Mutational analysis of a minibinder against dihydroneopterin aldolase

The target was dihydroneopterin aldolase from Ferruginibacter.

Target sequence: MLTIHLHNLIFHSFHGMFKEERILGNNFEVNVDVSFPAHEPITKLSQSIDYVALYAIIKEVMDEPTQLLETVVQELERRFHLFDEKIVSIAISIKKLNPPIANFQGTVGISYAKTF

Starting minibinder sequence: QSEPDYLLEFFAEMGFSVQEAFNYLRSLLSAEELAQFDLDPESDEEMEEVMRQMIRILIRKFKAAQ

Co-folded model of the target and the binder:
Amino acid sequence: MLTIHLHNLIFHSFHGMFKEERILGNNFEVNVDVSFPAHEPITKLSQSIDYVALYAIIKEVMDEPTQLLETVVQELERRFHLFDEKIVSIAISIKKLNPPIANFQGTVGISYAKTF
Amino acid sequence: QSEPDYLLEFFAEMGFSVQEAFNYLRSLLSAEELAQFDLDPESDEEMEEVMRQMIRILIRKFKAAQ
């Protein structure tokens, strides 16, 4: 089993439940693990997963303002599954790096994992 | 299109201090965008005026993303 990491991806995106939040935006950190079986030595890109294409999918989804991060991770899962059938499992996390919560220190986020 | 003042009111409604709202807005701008501002204003009035200018940048980014 091989796992491709797309980690520490930073986006200024417009997700959130408050209208004002969706206008101002926030910084989000996205971490993605994509796993596929490797029964033989990998010598060609076609035997692996194209991580440039995975990043493009992440960017497209993050560029669409969405109220719930749960919806965002479910859409990422759907798009990854359609992109390459070799993918057998995914793990996704999205953190809002400066949540609009008074007197709050830290981040708020969601993680999602699925095995196909 | 919206006045920066209603976005400042959002922070007050959420219970932010002026400093907390300033820090939130600061975190959303790049180093290049921040270079034009006084990041250590001496009064709440000066801080809110800087915040209005920061909000105008953020609104422009939002409109460009539509």
């Amino acid at each position: 089993m091989l796992t491709i990491h797309l980690h520490n991806l930073i986006f200024h995106s417009f997700h959130g439940m408050f209208k004002e939040e969706r206008i101002l935006g926030n910084n989000f950190e996205v971490n993605v693990d994509v796993s596929f079986p490797a029964h033989e030595p990998i010598t060609k890109l076609s035997q692996s997963i194209d991580y440039v294409a995975l990043y493009a999918i992440i960017k497209e989804v993050m560029d669409e303002p969405t109220q719930l991060l749960e919806t965002v991770v479910q859409e990422l899962e759907r798009r990854f599954h359609l992109f390459d059938e070799k993918i057998v499992s995914i793990a996704i996390s999205i953190k809002k790096l400066n949540p609009p919560i008074a007197n709050f220190q830290g981040t708020v986020g969601i993680s999602y994992a699925k095995t196909f | 299109q919206s006045e920066p003042d209603y976005l400042l009111e959002f922070f007050a409604e959420m219970g932010f201090s002026v400093q907390e709202a300033f820090n939130y807005l600061r975190s959303l701008l790049s180093a290049e965008e921040l270079a034009q501002f006084d990041l250590d204003p001496e009064s709440d009035e000066e801080m809110e005026e800087v915040m209005r200018q920061m909000i105008r940048i953020l609104i422009r980014k939002f409109k460009a993303a539509q």

All structures and binding outcomes described here were predicted computationally, and none was measured.

(1) The binder bearing Y6→Q, in helix 1, was predicted to engage the target about as tightly as the starting design. Y6 had rested against target E20, whereas glutamine made no stable contact, suggesting that this packing contributed little. The starting sequence remained the working design.

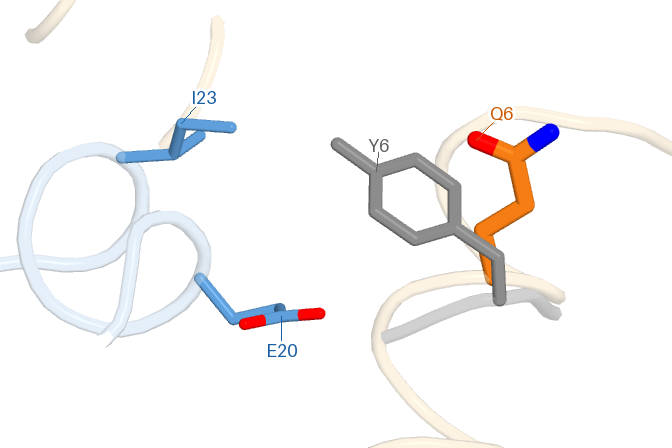
Y6→Q near target E20 and I23, with the old side chain in gray, the new one in orange and target residues in blue. In every panel, a dashed line is a polar contact in that particular model; some don't hold up in repeat predictions, and the text doesn't count them.

(2) When F10→W was introduced into helix 1, predicted affinity rose. Tryptophan preserved the phenylalanine's contacts with target F18, E20 and P100 and also reached E21 and L24. The larger ring probably covered this largely nonpolar patch more fully. The mutation entered the working design.

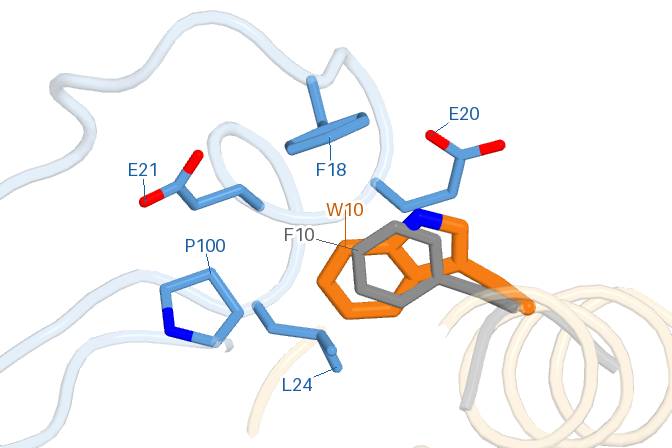
F10→W with target F18, E20, E21, L24 and P100.

(3) Swapping in E49→A, in helix 4, left an about equally good predicted binder. Neither residue held a contact with the target, consistent with a charge that played little part in binding. E49 was retained.

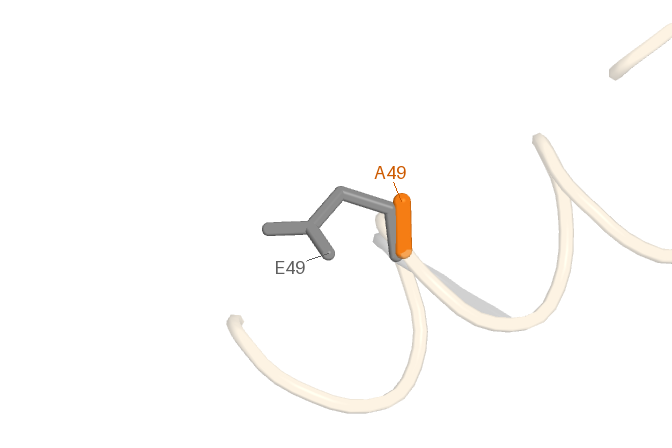
E49→A, with no target residue close enough to show.

(4) The binder bearing W10→M was predicted to engage the target far less tightly than the working design. W10 had lain against target F18, E20, E21, L24 and P100, but the mutant could not be placed reliably, so its contacts were unknown. A slender, flexible side chain presumably could not replace a broad, rigid ring. W10 was retained.

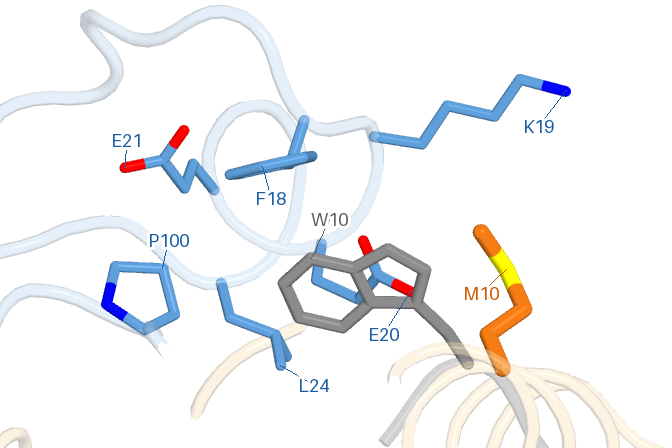
W10→M with target F18, K19, E20, E21, L24 and P100.

(5) When A65→R was placed in helix 4, computed affinity rose. Like alanine, arginine touched target F14, and it added a hydrogen bond to the backbone of target R22. Elsewhere, binder Y24 gained target L24, while binder W10, I55 and F62 lost target E21, L24 and F14, respectively. Arginine's long stem and hydrogen-donating tip plausibly suited a site offering both an aromatic ring and a backbone carbonyl. The mutation was carried forward.

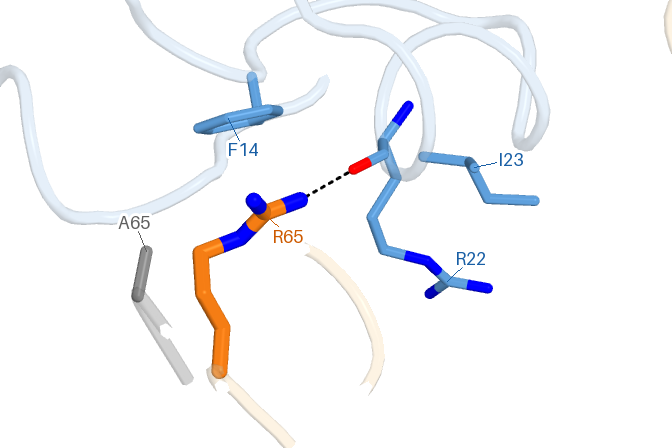
A65→R beside target F14, R22 and I23.

(6) Swapping in L7→V, in helix 1, produced a much weaker predicted binder. Leucine had spanned target E20 and L24, but valine reached only L24. Binder W10 and Y24 also lost target L24, and Y24 lost its hydrogen bond to the target G25 backbone. The shorter side chain may have unsettled neighboring packing, a cost that restored contacts with target E21 and F14 did not offset. L7 was retained.

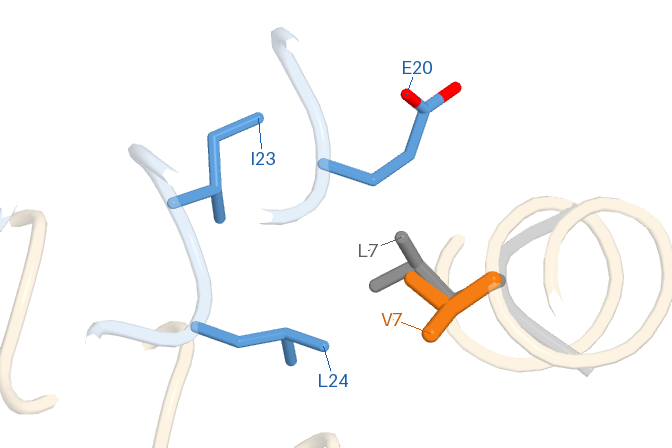
L7→V with target E20, I23 and L24.

(7) The binder bearing Y6→E was predicted to engage the target less tightly than the working design. By this stage Y6 both packed against and hydrogen-bonded to target E20. Glutamate did neither, and binder R65 lost its bond to target R22. Because glutamine had been tolerated, repulsion between the glutamates was a plausible cause, although the two mutations were made in different backgrounds. Y6 was kept.

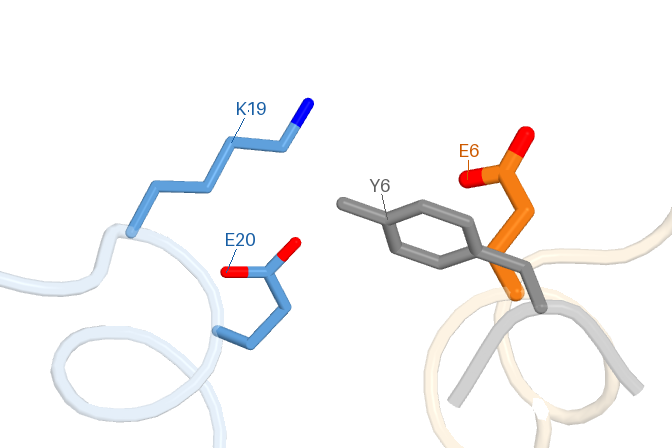
Y6→E near target K19 and E20.

(8) When F62→I was introduced into helix 4, predicted affinity fell. Phenylalanine had lain against target R22 and I23, whereas isoleucine met F14 and I23. Binder L58 lost target L24, and the hydrogen bond from binder R65 moved from the backbone of target R22 to that of H12. The branched side chain seemed a poor substitute for a flat ring alongside R22. F62 was kept.

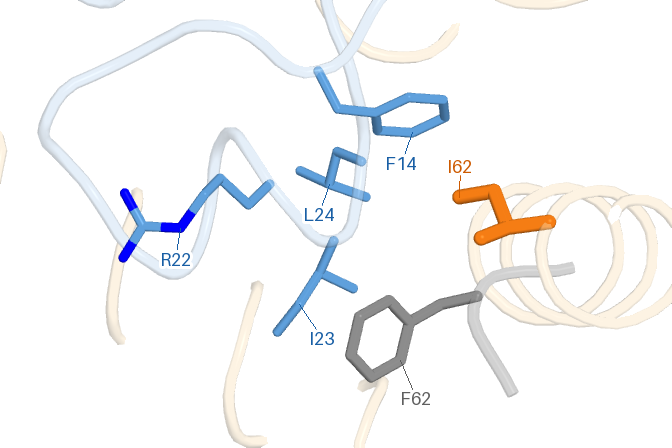
F62→I with target F14, R22, I23 and L24.

(9) Swapping in F62→Y left a binder of about the same predicted strength. Tyrosine preserved the packing against target R22 and I23, suggesting that the ring mattered and the hydroxyl added little. The working design was unchanged.

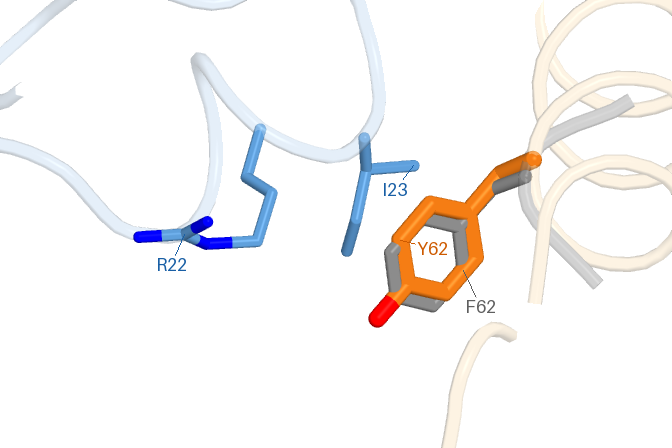
F62→Y beside target R22 and I23.

(10) The binder bearing G15→E, in the loop after helix 1, was predicted to engage the target about as tightly as the working design. Glycine and glutamate each only grazed target A102, so the added side chain apparently found no useful partner. G15 was retained.

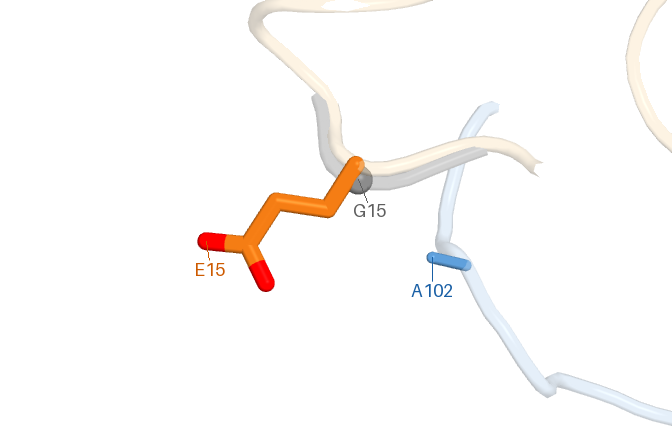
G15→E near target A102.

(11) When L28→F was placed in helix 2, computed affinity fell. Phenylalanine kept leucine's contacts with target L24, G25 and N26 and added H12 and N98. However, binder W10, F11 and Y24 all lost target L24, while binder Y6, L7 and I59 picked up target I23. The bulky ring appeared to gain local contact at the expense of the hydrophobic packing around L24. The mutation was discarded.

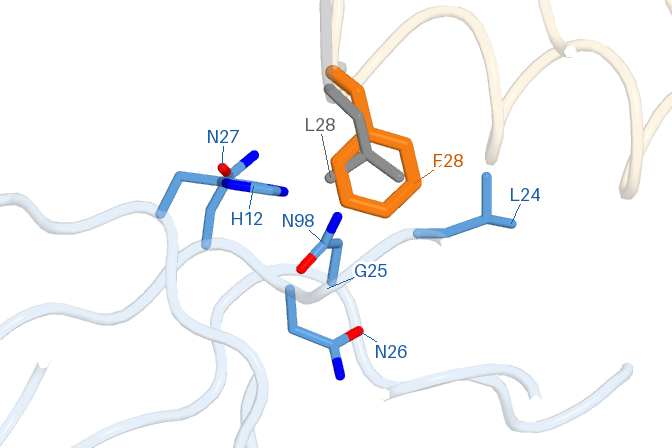
L28→F with target H12, L24, G25, N26, N27 and N98.

(12) Swapping in Y24→A, in helix 2, gave a far weaker predicted binder. Tyrosine had packed against target L24, N98 and P100 and formed hydrogen bonds to N26 and the G25 backbone. Alanine merely brushed N98, and binder L25 lost target L24. The size of the loss probably reflected tyrosine's combination of a packing surface with a polar tip. Y24 was retained.

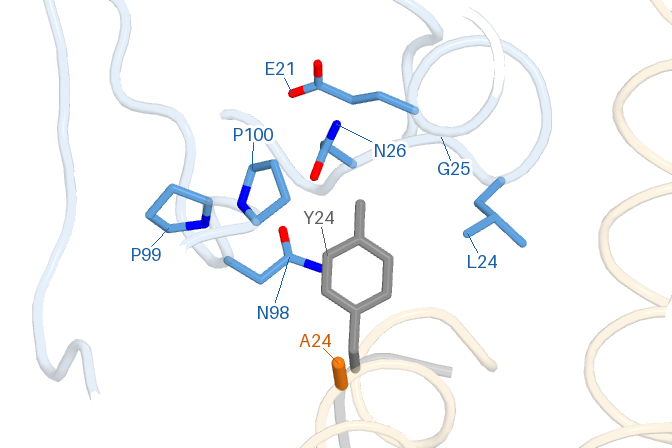
Y24→A among target residues including L24, G25, N26, N98 and P100.

(13) The binder bearing A64→E, in helix 4, was predicted to engage the target about as tightly as the working design. Although adjacent to binder R65, position 64 made no lasting contact with the target as either residue. A64 was kept.

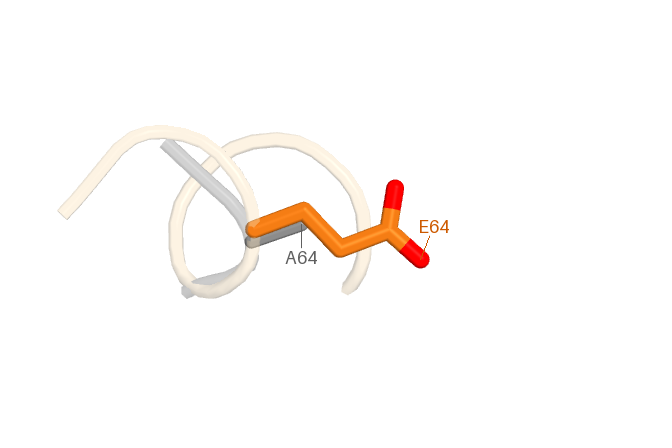
A64→E, with no target residue near enough to be drawn.

(14) When L28→I was introduced, predicted affinity rose. Leucine had contacted target L24, G25 and N26, whereas isoleucine sat against H12 and N26. Binder L7 gained target I23, and binder L25 lost target L24. Reaching H12 could not alone explain the gain, since phenylalanine had done so too. The more compact isoleucine may have fitted there without drawing the binder's aromatic residues off target L24. The mutation joined the working design.

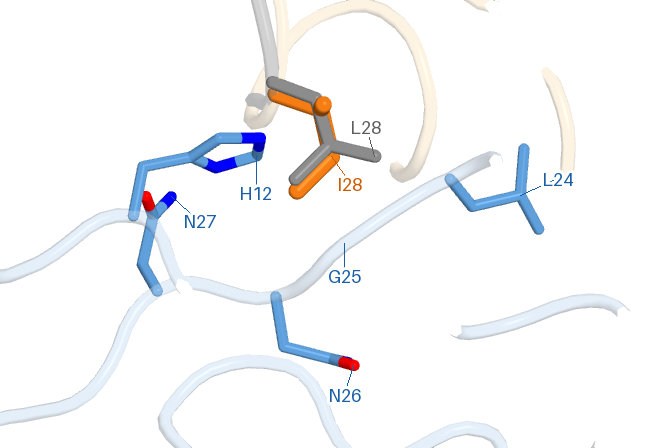
L28→I with target H12, L24, G25, N26 and N27.

(15) Swapping in L7→I left an about equally good predicted binder. Leucine now contacted target E20 and I23, and isoleucine kept E20 while exchanging I23 for L24. Isoleucine and valine both branch at the β-carbon, so the earlier loss with valine more likely arose from its smaller size than from branching. L7 was retained.

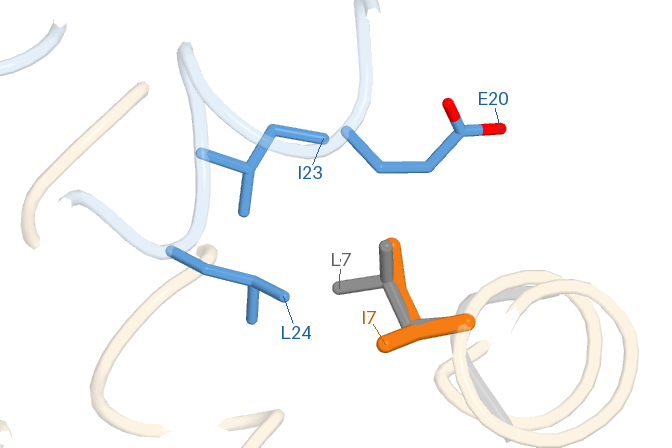
L7→I beside target E20, I23 and L24.

(16) The binder bearing G15→Y was predicted to engage the target far less tightly than the working design. Where glycine had only skimmed target A102, tyrosine packed against and hydrogen-bonded to target N98, and the binder shifted on the target. Binder W10 lost a hydrogen bond to target E20, binder M14 moved from target F18 to P100, and binder F16 exchanged target P100 for Q105. Since glutamate had been tolerated, the likely cause was displacement by the large ring rather than a strict need for glycine. G15 was kept.

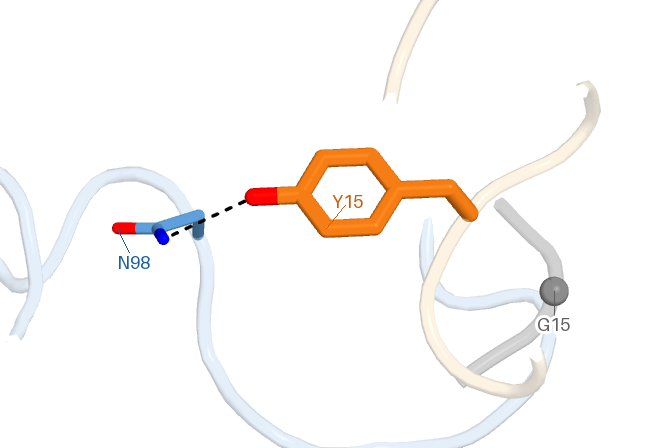
G15→Y near target N98, with the previous binder superimposed on the new pose.

(17) When F62→Q was introduced, computed affinity fell. Glutamine kept the contact with target I23 but, like isoleucine, lost R22. Together with the tolerance of tyrosine, this supported a preference for an aromatic ring spanning both target residues. F62 was retained.

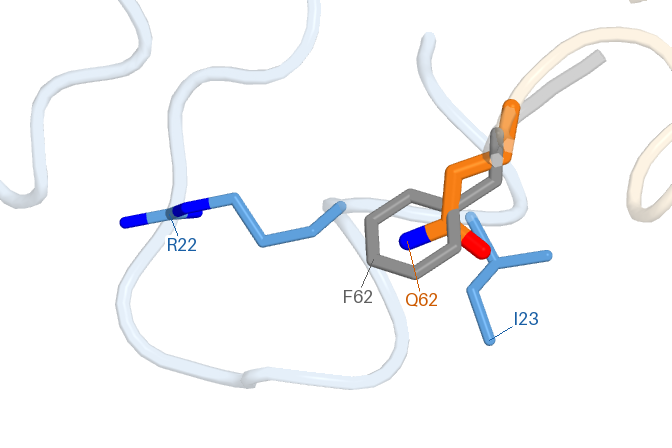
F62→Q with target R22 and I23.

(18) Swapping in D40→G, in a binder loop, left predicted binding about as strong as before. Neither residue had a persistent contact with the target. Binder I28 exchanged target N26 for L24 without evident consequence, and the mutation was not adopted.

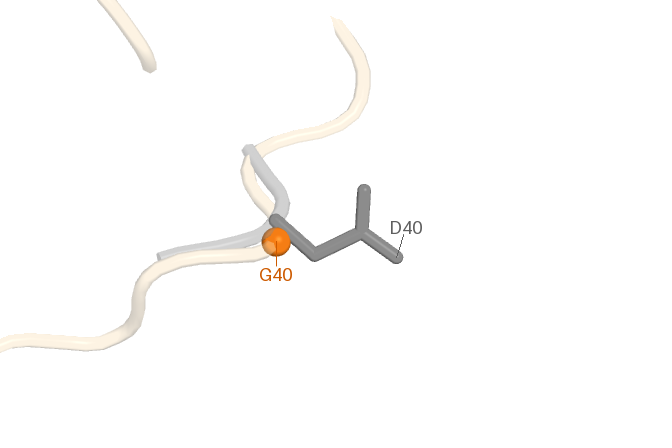
D40→G, with no target residue close enough to appear.

The best design combined F10→W, L28→I and A65→R. It was predicted to bind far more strongly than the starting design, and its interface was modelled with confidence.

Final sequence: QSEPDYLLEWFAEMGFSVQEAFNYLRSILSAEELAQFDLDPESDEEMEEVMRQMIRILIRKFKARQ

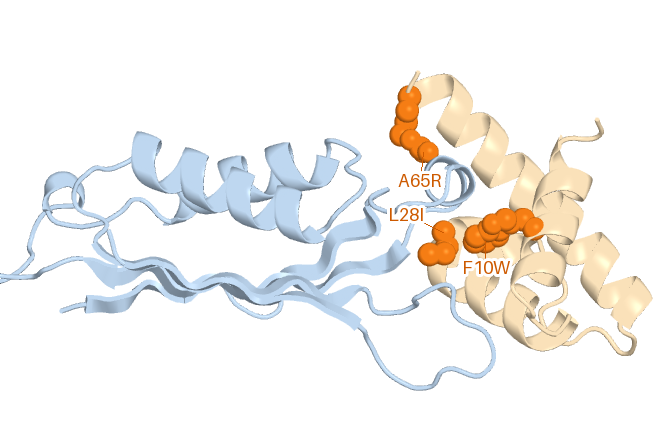
The final complex, with the target in pale blue, the binder in pale orange and side chains that differ from the start as orange spheres.

Overall, the predictions favored large aromatic side chains on the target surface around F18, L24 and P100. Tryptophan was preferred at binder position 10, where it also hydrogen-bonded to target E20 in the final model. Tyrosine at binder position 24 coupled packing with hydrogen bonds to target G25 and N26. Around these, the binder fared best with leucine or isoleucine at 7, isoleucine at 28, phenylalanine or tyrosine at 62 against target R22 and I23, and arginine at 65 to reach the R22 backbone. Binder F11, M14, F16 and L58 supplied further packing, and binder E20 and S27 supplied hydrogen bonds, but their importance was not tested.

The predictions disfavored smaller side chains at binder positions 7, 10 and 24, loss of the ring at 62, and a negative charge at 6 beside target E20. They also disfavored bulky rings at binder positions 15 and 28, where new local contacts came with the loss of established ones. The mutations tried away from the interface, at binder positions 40, 49 and 64, made little difference to predicted affinity.